The surface this binder covered was a patchwork of strands, loops and helices on the phage ABA sandwich domain-containing protein from Bacillus. The binder was a nanobody, which reached that surface through its three variable loops, CDR1, CDR2 and CDR3. No binding was measured here; every structure and every effect was predicted.

Target sequence: MKSSEVNKLIASTVLGYEVTEHFIVREGRRSGIPTYNNNLAHAWKVVEKMKDDYGFNFELSADSDHYLGYRCRFQLNEVNFSTTDEDPASAICIAALQAIKELRK

Starting nanobody: QVQLVESGGGLVQPGGRLRLSCAASGFTDFISAMQWYRQSPGTERELVAAIGMSLGRTDYGDSVKGRFTISRDNAKTTVYLEMNSLKPEDTATYYCSARRFSQLYWGRGTQVTVSS

Predicted starting complex, target first:
Amino acid sequence: MKSSEVNKLIASTVLGYEVTEHFIVREGRRSGIPTYNNNLAHAWKVVEKMKDDYGFNFELSADSDHYLGYRCRFQLNEVNFSTTDEDPASAICIAALQAIKELRK
Amino acid sequence: QVQLVESGGGLVQPGGRLRLSCAASGFTDFISAMQWYRQSPGTERELVAAIGMSLGRTDYGDSVKGRFTISRDNAKTTVYLEMNSLKPEDTATYYCSARRFSQLYWGRGTQVTVSS
Repeated sequence: MKSSEVNKLIASTVLGYEVTEHFIVREGRRSGIPTYNNNLAHAWKVVEKMKDDYGFNFELSADSDHYLGYRCRFQLNEVNFSTTDEDPASAICIAALQAIKELRK
Repeated sequence: QVQLVESGGGLVQPGGRLRLSCAASGFTDFISAMQWYRQSPGTERELVAAIGMSLGRTDYGDSVKGRFTISRDNAKTTVYLEMNSLKPEDTATYYCSARRFSQLYWGRGTQVTVSS
């Protein structure tokens, strides 16, 4: 899956925005789709949404001996997804997408 | 779901060199890292080298630092292990591993034997 497709899915399926091929649409206006999966400030909006609106427990951890960098975990009831990535923003986004996908099944 | 196929193993003399390859196929999207492990009979499997798919950062086991180099292709579905200055203690079965999400996948392994 391409990086731009991840960011569109984050915007639409996790954050609940109306999304076109290249834009978020709000109140009839268009704005660019943030790079959630490689910018931690943008990814933190994903964390807040998962915690505050969906109610997921959230963990982000790193081990100095671990070559993968960061592990992100979202958990709610039977849904428990974690992933690892060198980039913490990517770990957050991928784990969130998988957790939301499972929640809605 | 992810299949890993190692190649390039064999018999080599001390001081020699080998290049191992590991090709990933199947569901290869979201692979976040690939690694080489090795194991000799009667020992625990140990990390040899690892490379991240997002940034390309590398890590090495202490016994191979400076002698082995891990790299990846542009498509990030094949990783390589260049092994130089090989020693008898490098004799082992070398396994490729890939992490996709939280799941770790393993190849069947390829034998490297360093002997005169």

Residues are numbered sequentially along each chain, without an antibody numbering scheme. At the start, the nanobody's CDR2 backbone hydrogen-bonded to the target's Glu86. Its Ala33, Gln35, Ala50 and Asp59 gathered around the target's Tyr67, while its Phe30 and Phe101 rested against the target's Ile94. Each variant carried mutations in the nanobody and was compared with the reference, the best design up to that point.

Incorporating alanine 50 to aspartate and phenylalanine 101 to leucine was predicted to reduce affinity sharply. Ala50 had lain against the target's Tyr67, and Phe101 against its Ile94 and Gln98, but the variant could not be placed reliably. Burying a charge beside an aromatic ring may have been costly, although the two mutations could not be judged separately.

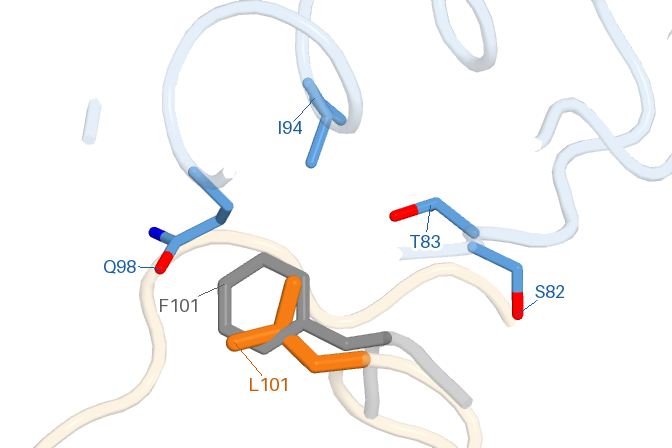
Phenylalanine 101 to leucine near the target's Ile94 and Gln98, with the old side chain gray, the new one orange and target residues blue, as in all close-ups. Dashes in these pictures mark polar contacts in a single prediction; only those that persist from model to model count as bonds in the text.

Per the model, aspartate 59 to glutamine with serine 102 to aspartate probably enhanced recognition of the target. Ser102 had only grazed the target's Ser82, whereas Asp102 formed a salt bridge with its Arg71 and hydrogen bonds to its Ser82 and Thr84. A carboxylate plausibly suited this cluster of donors. Gln59 stayed against the target's Tyr67 and added a hydrogen bond to its Asp65. This variant became the reference.

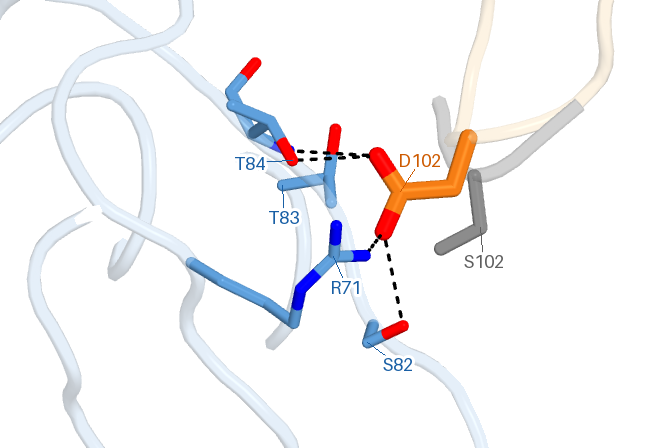
Serine 102 to aspartate beside the target's Arg71, Ser82, Thr83 and Thr84.

What alanine 33 to tyrosine and phenylalanine 101 to asparagine produced was weaker predicted binding. Tyr33 touched the target's Tyr67, as alanine had, but Asn101 hardly reached its Ile94 and Gln98, and the nanobody's Gln59 lost hold of the target's Asp65. Either crowding at 33 or lost nonpolar contact at 101 could have been responsible.

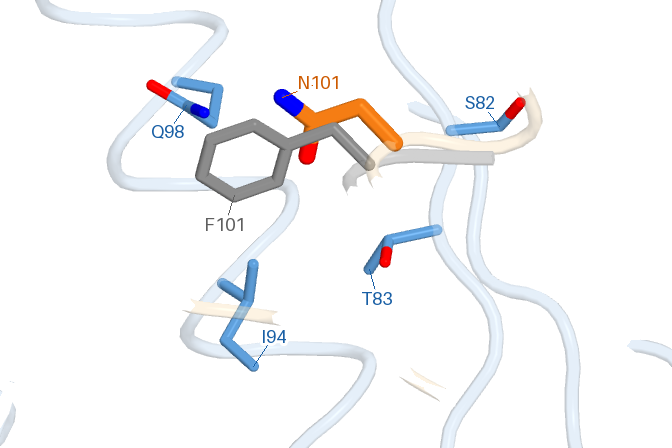
Phenylalanine 101 to asparagine near the target's Ser82, Thr83, Ile94 and Gln98.

Isoleucine 51 to threonine with glycine 52 to tyrosine seemed, in the prediction, to hurt binding badly. Both original residues had only brushed the target. Thr51 made no lasting contact, while Tyr52 pressed against the target's Tyr67 and Glu86. The nanobody's Arg57 gained a salt bridge to that glutamate, but its Ala50 lost contact with Tyr67, suggesting that the new ring displaced its neighbours.

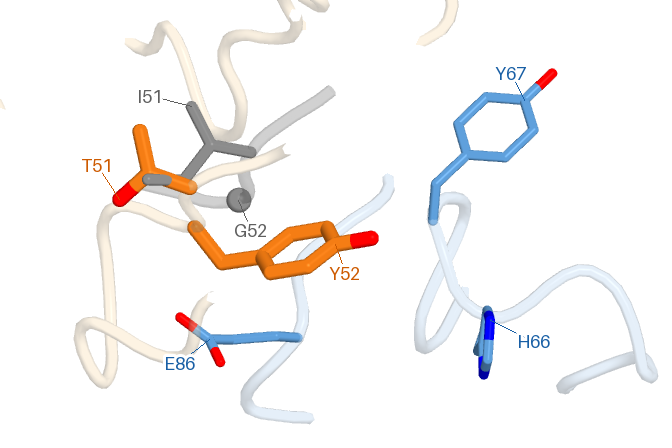
Glycine 52 to tyrosine and isoleucine 51 to threonine near the target's His66, Tyr67 and Glu86.

Against the target, aspartate 29 to valine with phenylalanine 101 to leucine made for a worse predicted binder. Position 29 remained at the fringe of the target's Met1, and Leu101 kept contact with its Gln98 but not its Ile94. The nanobody's Phe30 and Ala33 also slipped from the target's Met1 and Tyr67, respectively, so CDR1 may have loosened.

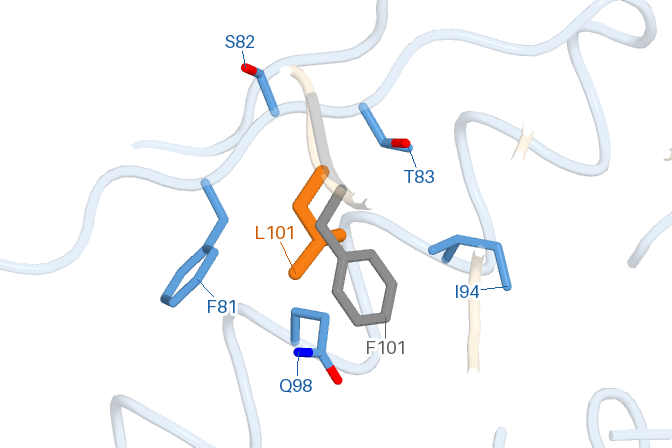
Phenylalanine 101 to leucine near the target's Phe81, Ile94 and Gln98.

Incorporating aspartate 102 to asparagine was expected to reduce affinity. The amide kept a hydrogen bond to the target's Ser82 but lost the salt bridge to its Arg71 and the bonds to its Thr84. Because the two side chains are nearly the same size, this single mutation pointed to the importance of the negative charge.

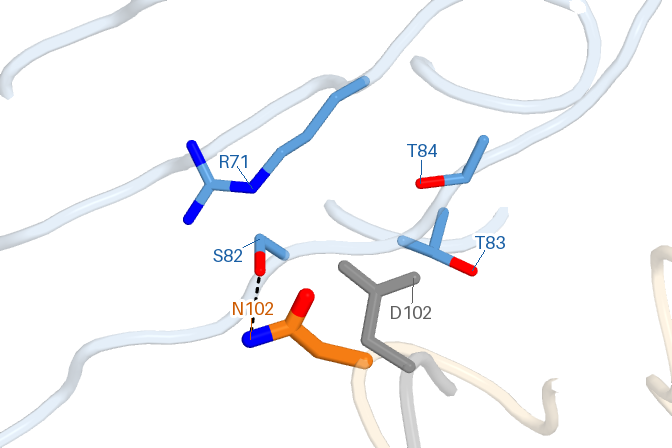
Aspartate 102 to asparagine beside the target's Arg71, Ser82 and Thr84.

Per the model, glycine 52 to aspartate with aspartate 102 to glutamate probably impaired recognition severely. No dependable complex emerged. Aspartate at 52 would have brought a negative charge near the target's Glu86, and the longer glutamate may have overshot the site between its Arg71 and Thr84. Neither explanation was tested alone.

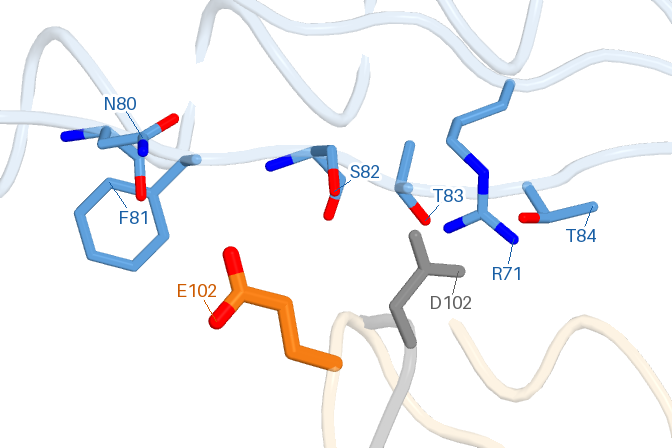
Aspartate 102 to glutamate, with the variant laid onto the earlier design's pose, near the target's Arg71, Ser82 and Thr84.

What serine 54 to lysine and leucine 55 to phenylalanine produced was tighter computed binding. Ser54 had hydrogen-bonded to the target's Asp85. Lys54 reached farther, forming a salt bridge with the target's Asp87 and hydrogen bonds to its Asn38, Ser90 and Asn37 backbone, an oxygen-rich setting well suited to an amine. Phe55 covered the target's Asp87 as well as Glu86, and both positions kept their backbone bonds to Glu86. Both mutations were carried forward.

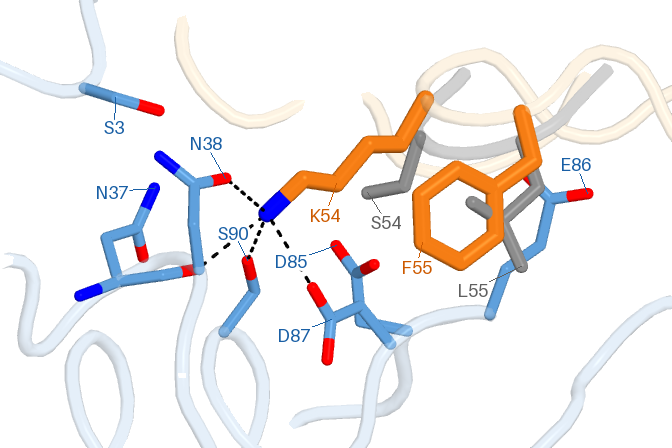
Serine 54 to lysine and leucine 55 to phenylalanine near the target's Asn37, Asn38, Glu86, Asp87 and Ser90.

Aspartate 29 to proline with lysine 54 to aspartate appeared to hurt modelled binding greatly. The prediction settled on no trustworthy arrangement. Asp29 had contributed little contact, whereas replacing Lys54 set a negative charge opposite the target's Asp85 and Asp87. Repulsion was a likely cause, though proline could also have distorted CDR1.

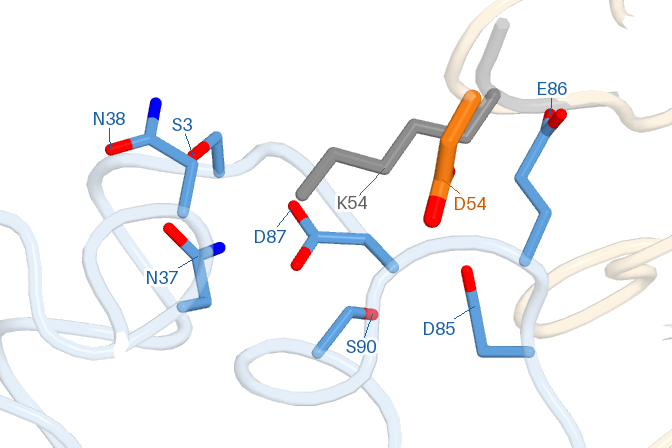
Lysine 54 to aspartate near the target's Asn38, Asp85, Asp87 and Ser90.

Against the target, phenylalanine 55 to glycine with arginine 57 to aspartate made for a far worse binder in the model. The backbone bonds to the target's Glu86 survived, but Gly55 had no side chain to cover it, and Asp57 brought a like charge close. The nanobody's Lys54 also lost its bonds to the target's Asn37 and Asn38. Backbone bonding apparently could not compensate.

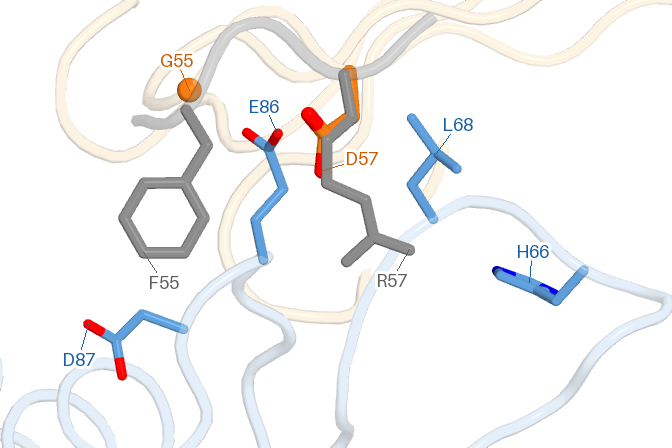
Arginine 57 to aspartate and phenylalanine 55 to glycine near the target's Glu86 and Asp87.

Incorporating alanine 50 to leucine and phenylalanine 55 to leucine lowered the predicted affinity. Leu50 met the target's Tyr67 just as alanine had, gaining no new partner for its bulk. Leu55 still lay against the target's Glu86 but no longer covered Asp87, a loss that may have contributed.

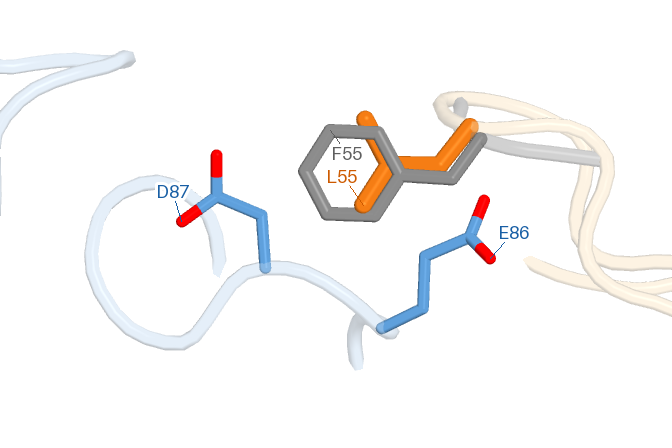
Phenylalanine 55 to leucine beside the target's Glu86 and Asp87.

Per the model, phenylalanine 55 to methionine probably impaired recognition. Methionine retained the backbone bond and touched the same target residues, Glu86 and Asp87, so the contacts did not explain the result. A flat, rigid ring may simply have fitted this surface better than a flexible chain.

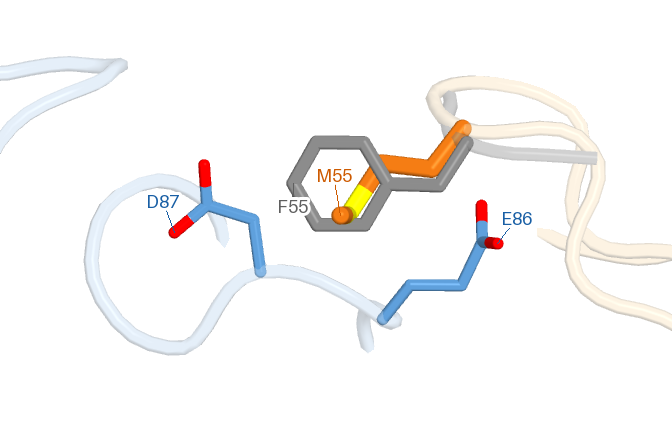
Phenylalanine 55 to methionine beside the target's Glu86 and Asp87.

What alanine 33 to glycine produced was stronger predicted binding. Losing the methyl group left this position scarcely touching the target's Tyr67, yet the nanobody's Gln35 gained a hydrogen bond to that tyrosine and its Gln59 gained one to the tyrosine's backbone. The extra room probably let Tyr67 settle among better partners. This variant became the reference.

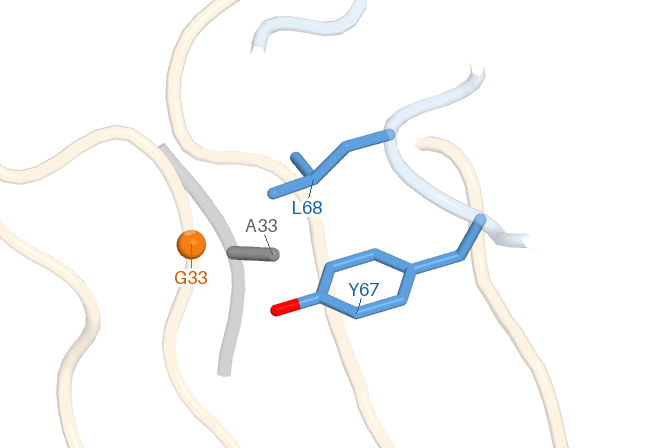
Alanine 33 to glycine beside the target's Tyr67 and Leu68.

Phenylalanine 101 to serine with aspartate 102 to arginine seemed very damaging to predicted binding. The variant found no convincing position on the target. Serine removed the ring that had rested on the target's Ile94 and Gln98, while arginine replaced the partner of its Arg71 with a like charge. Either could have undone the hold of CDR3.

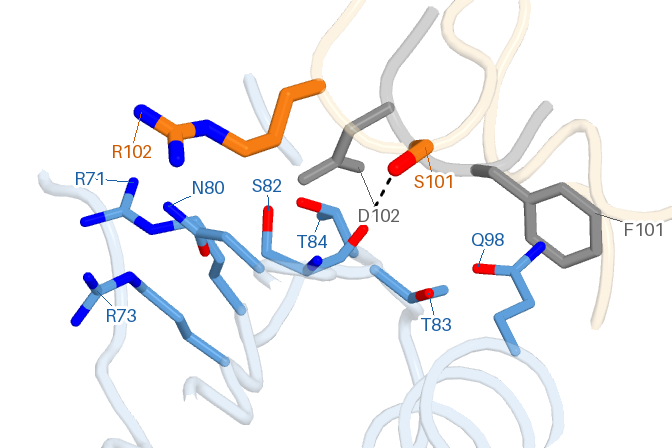
Aspartate 102 to arginine and phenylalanine 101 to serine near the target's Arg71, Thr84 and Gln98.

Against the target, arginine 99 to leucine with phenylalanine 101 to leucine made for a better predicted binder. Leu99, like the arginine, only skimmed the target's Leu68 and Thr84, and Leu101 kept its Gln98 but gave up Ile94. These contacts did not account for the gain. Leu101 had also appeared in two poorer variants, so the benefit may have come from position 99 or from the combination. Both mutations were kept.

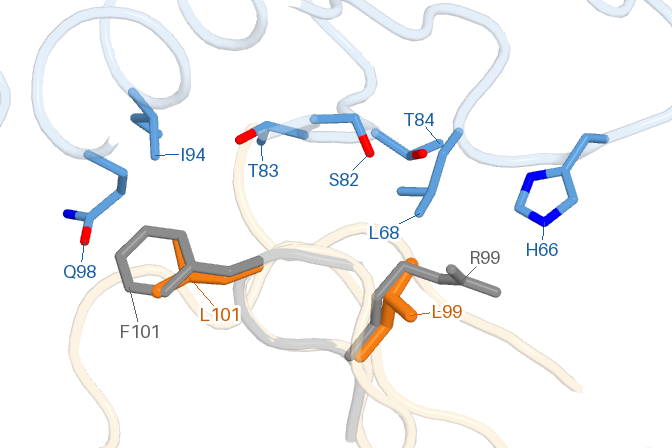
Phenylalanine 101 to leucine and arginine 99 to leucine near the target's Leu68, Thr84, Ile94 and Gln98.

Incorporating phenylalanine 55 to threonine was predicted to reduce affinity steeply. Threonine added a hydrogen bond to the target's Glu86 but left Asp87 uncovered. The nanobody's Lys54 gained a salt bridge to the target's Asp85 while losing its bonds to Asn37 and Asn38. A large side chain at 55 may therefore have helped to position the lysine.

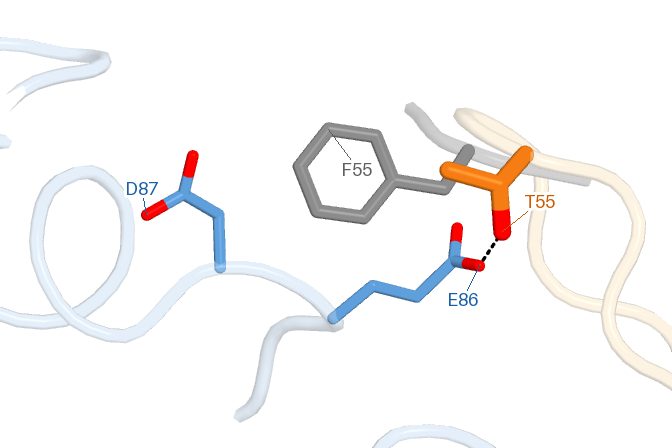
Phenylalanine 55 to threonine beside the target's Glu86 and Asp87.

The best design overall was the variant that introduced Leu99 and Leu101, which also carried Gly33, Lys54, Phe55, Gln59 and Asp102. It was predicted to bind far better than the starting nanobody, with a confidently modelled interface.

Final nanobody: QVQLVESGGGLVQPGGRLRLSCAASGFTDFISGMQWYRQSPGTERELVAAIGMKFGRTQYGDSVKGRFTISRDNAKTTVYLEMNSLKPEDTATYYCSALRLDQLYWGRGTQVTVSS

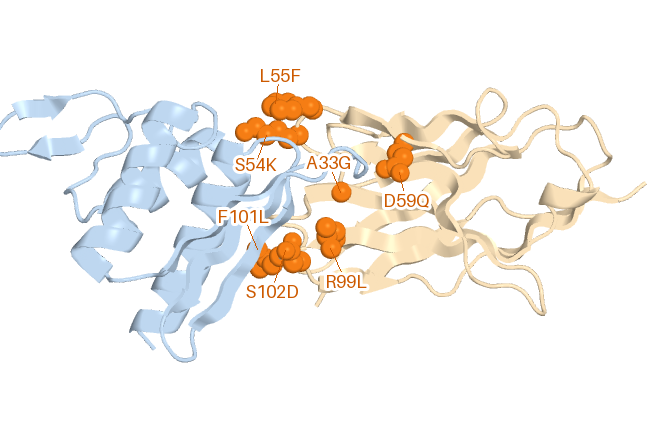
The whole final complex, with the target pale blue, the binder pale orange and side chains that differ from the start shown as orange spheres.

The predictions favored a binder that held this target in three places. At the acidic loop, the nanobody's backbone from 53 to 57 bonded to the target's Glu86, with lysine at 54 reaching Asp87 and Asn38, and phenylalanine at 55 preferred over smaller or more flexible residues. On the strands, the target's Arg71, Ser82 and Thr84 called for a short, negatively charged side chain, aspartate, at 102. Around the target's Tyr67, the favored arrangement left room with glycine at 33 and alanine at 50, and supplied hydrogen bonds from glutamines at 35 and 59. The nanobody's Phe30 and Leu101 added contact with the target's Ile94 and Gln98, respectively.

The predictions disfavored asparagine at 102 and small residues at 55. On the less certain evidence of paired mutations, they also argued against acidic residues at 50, 52, 54 or 57, bulk at 33, 50 or 52, small polar residues at 101, and a longer or positive side chain at 102.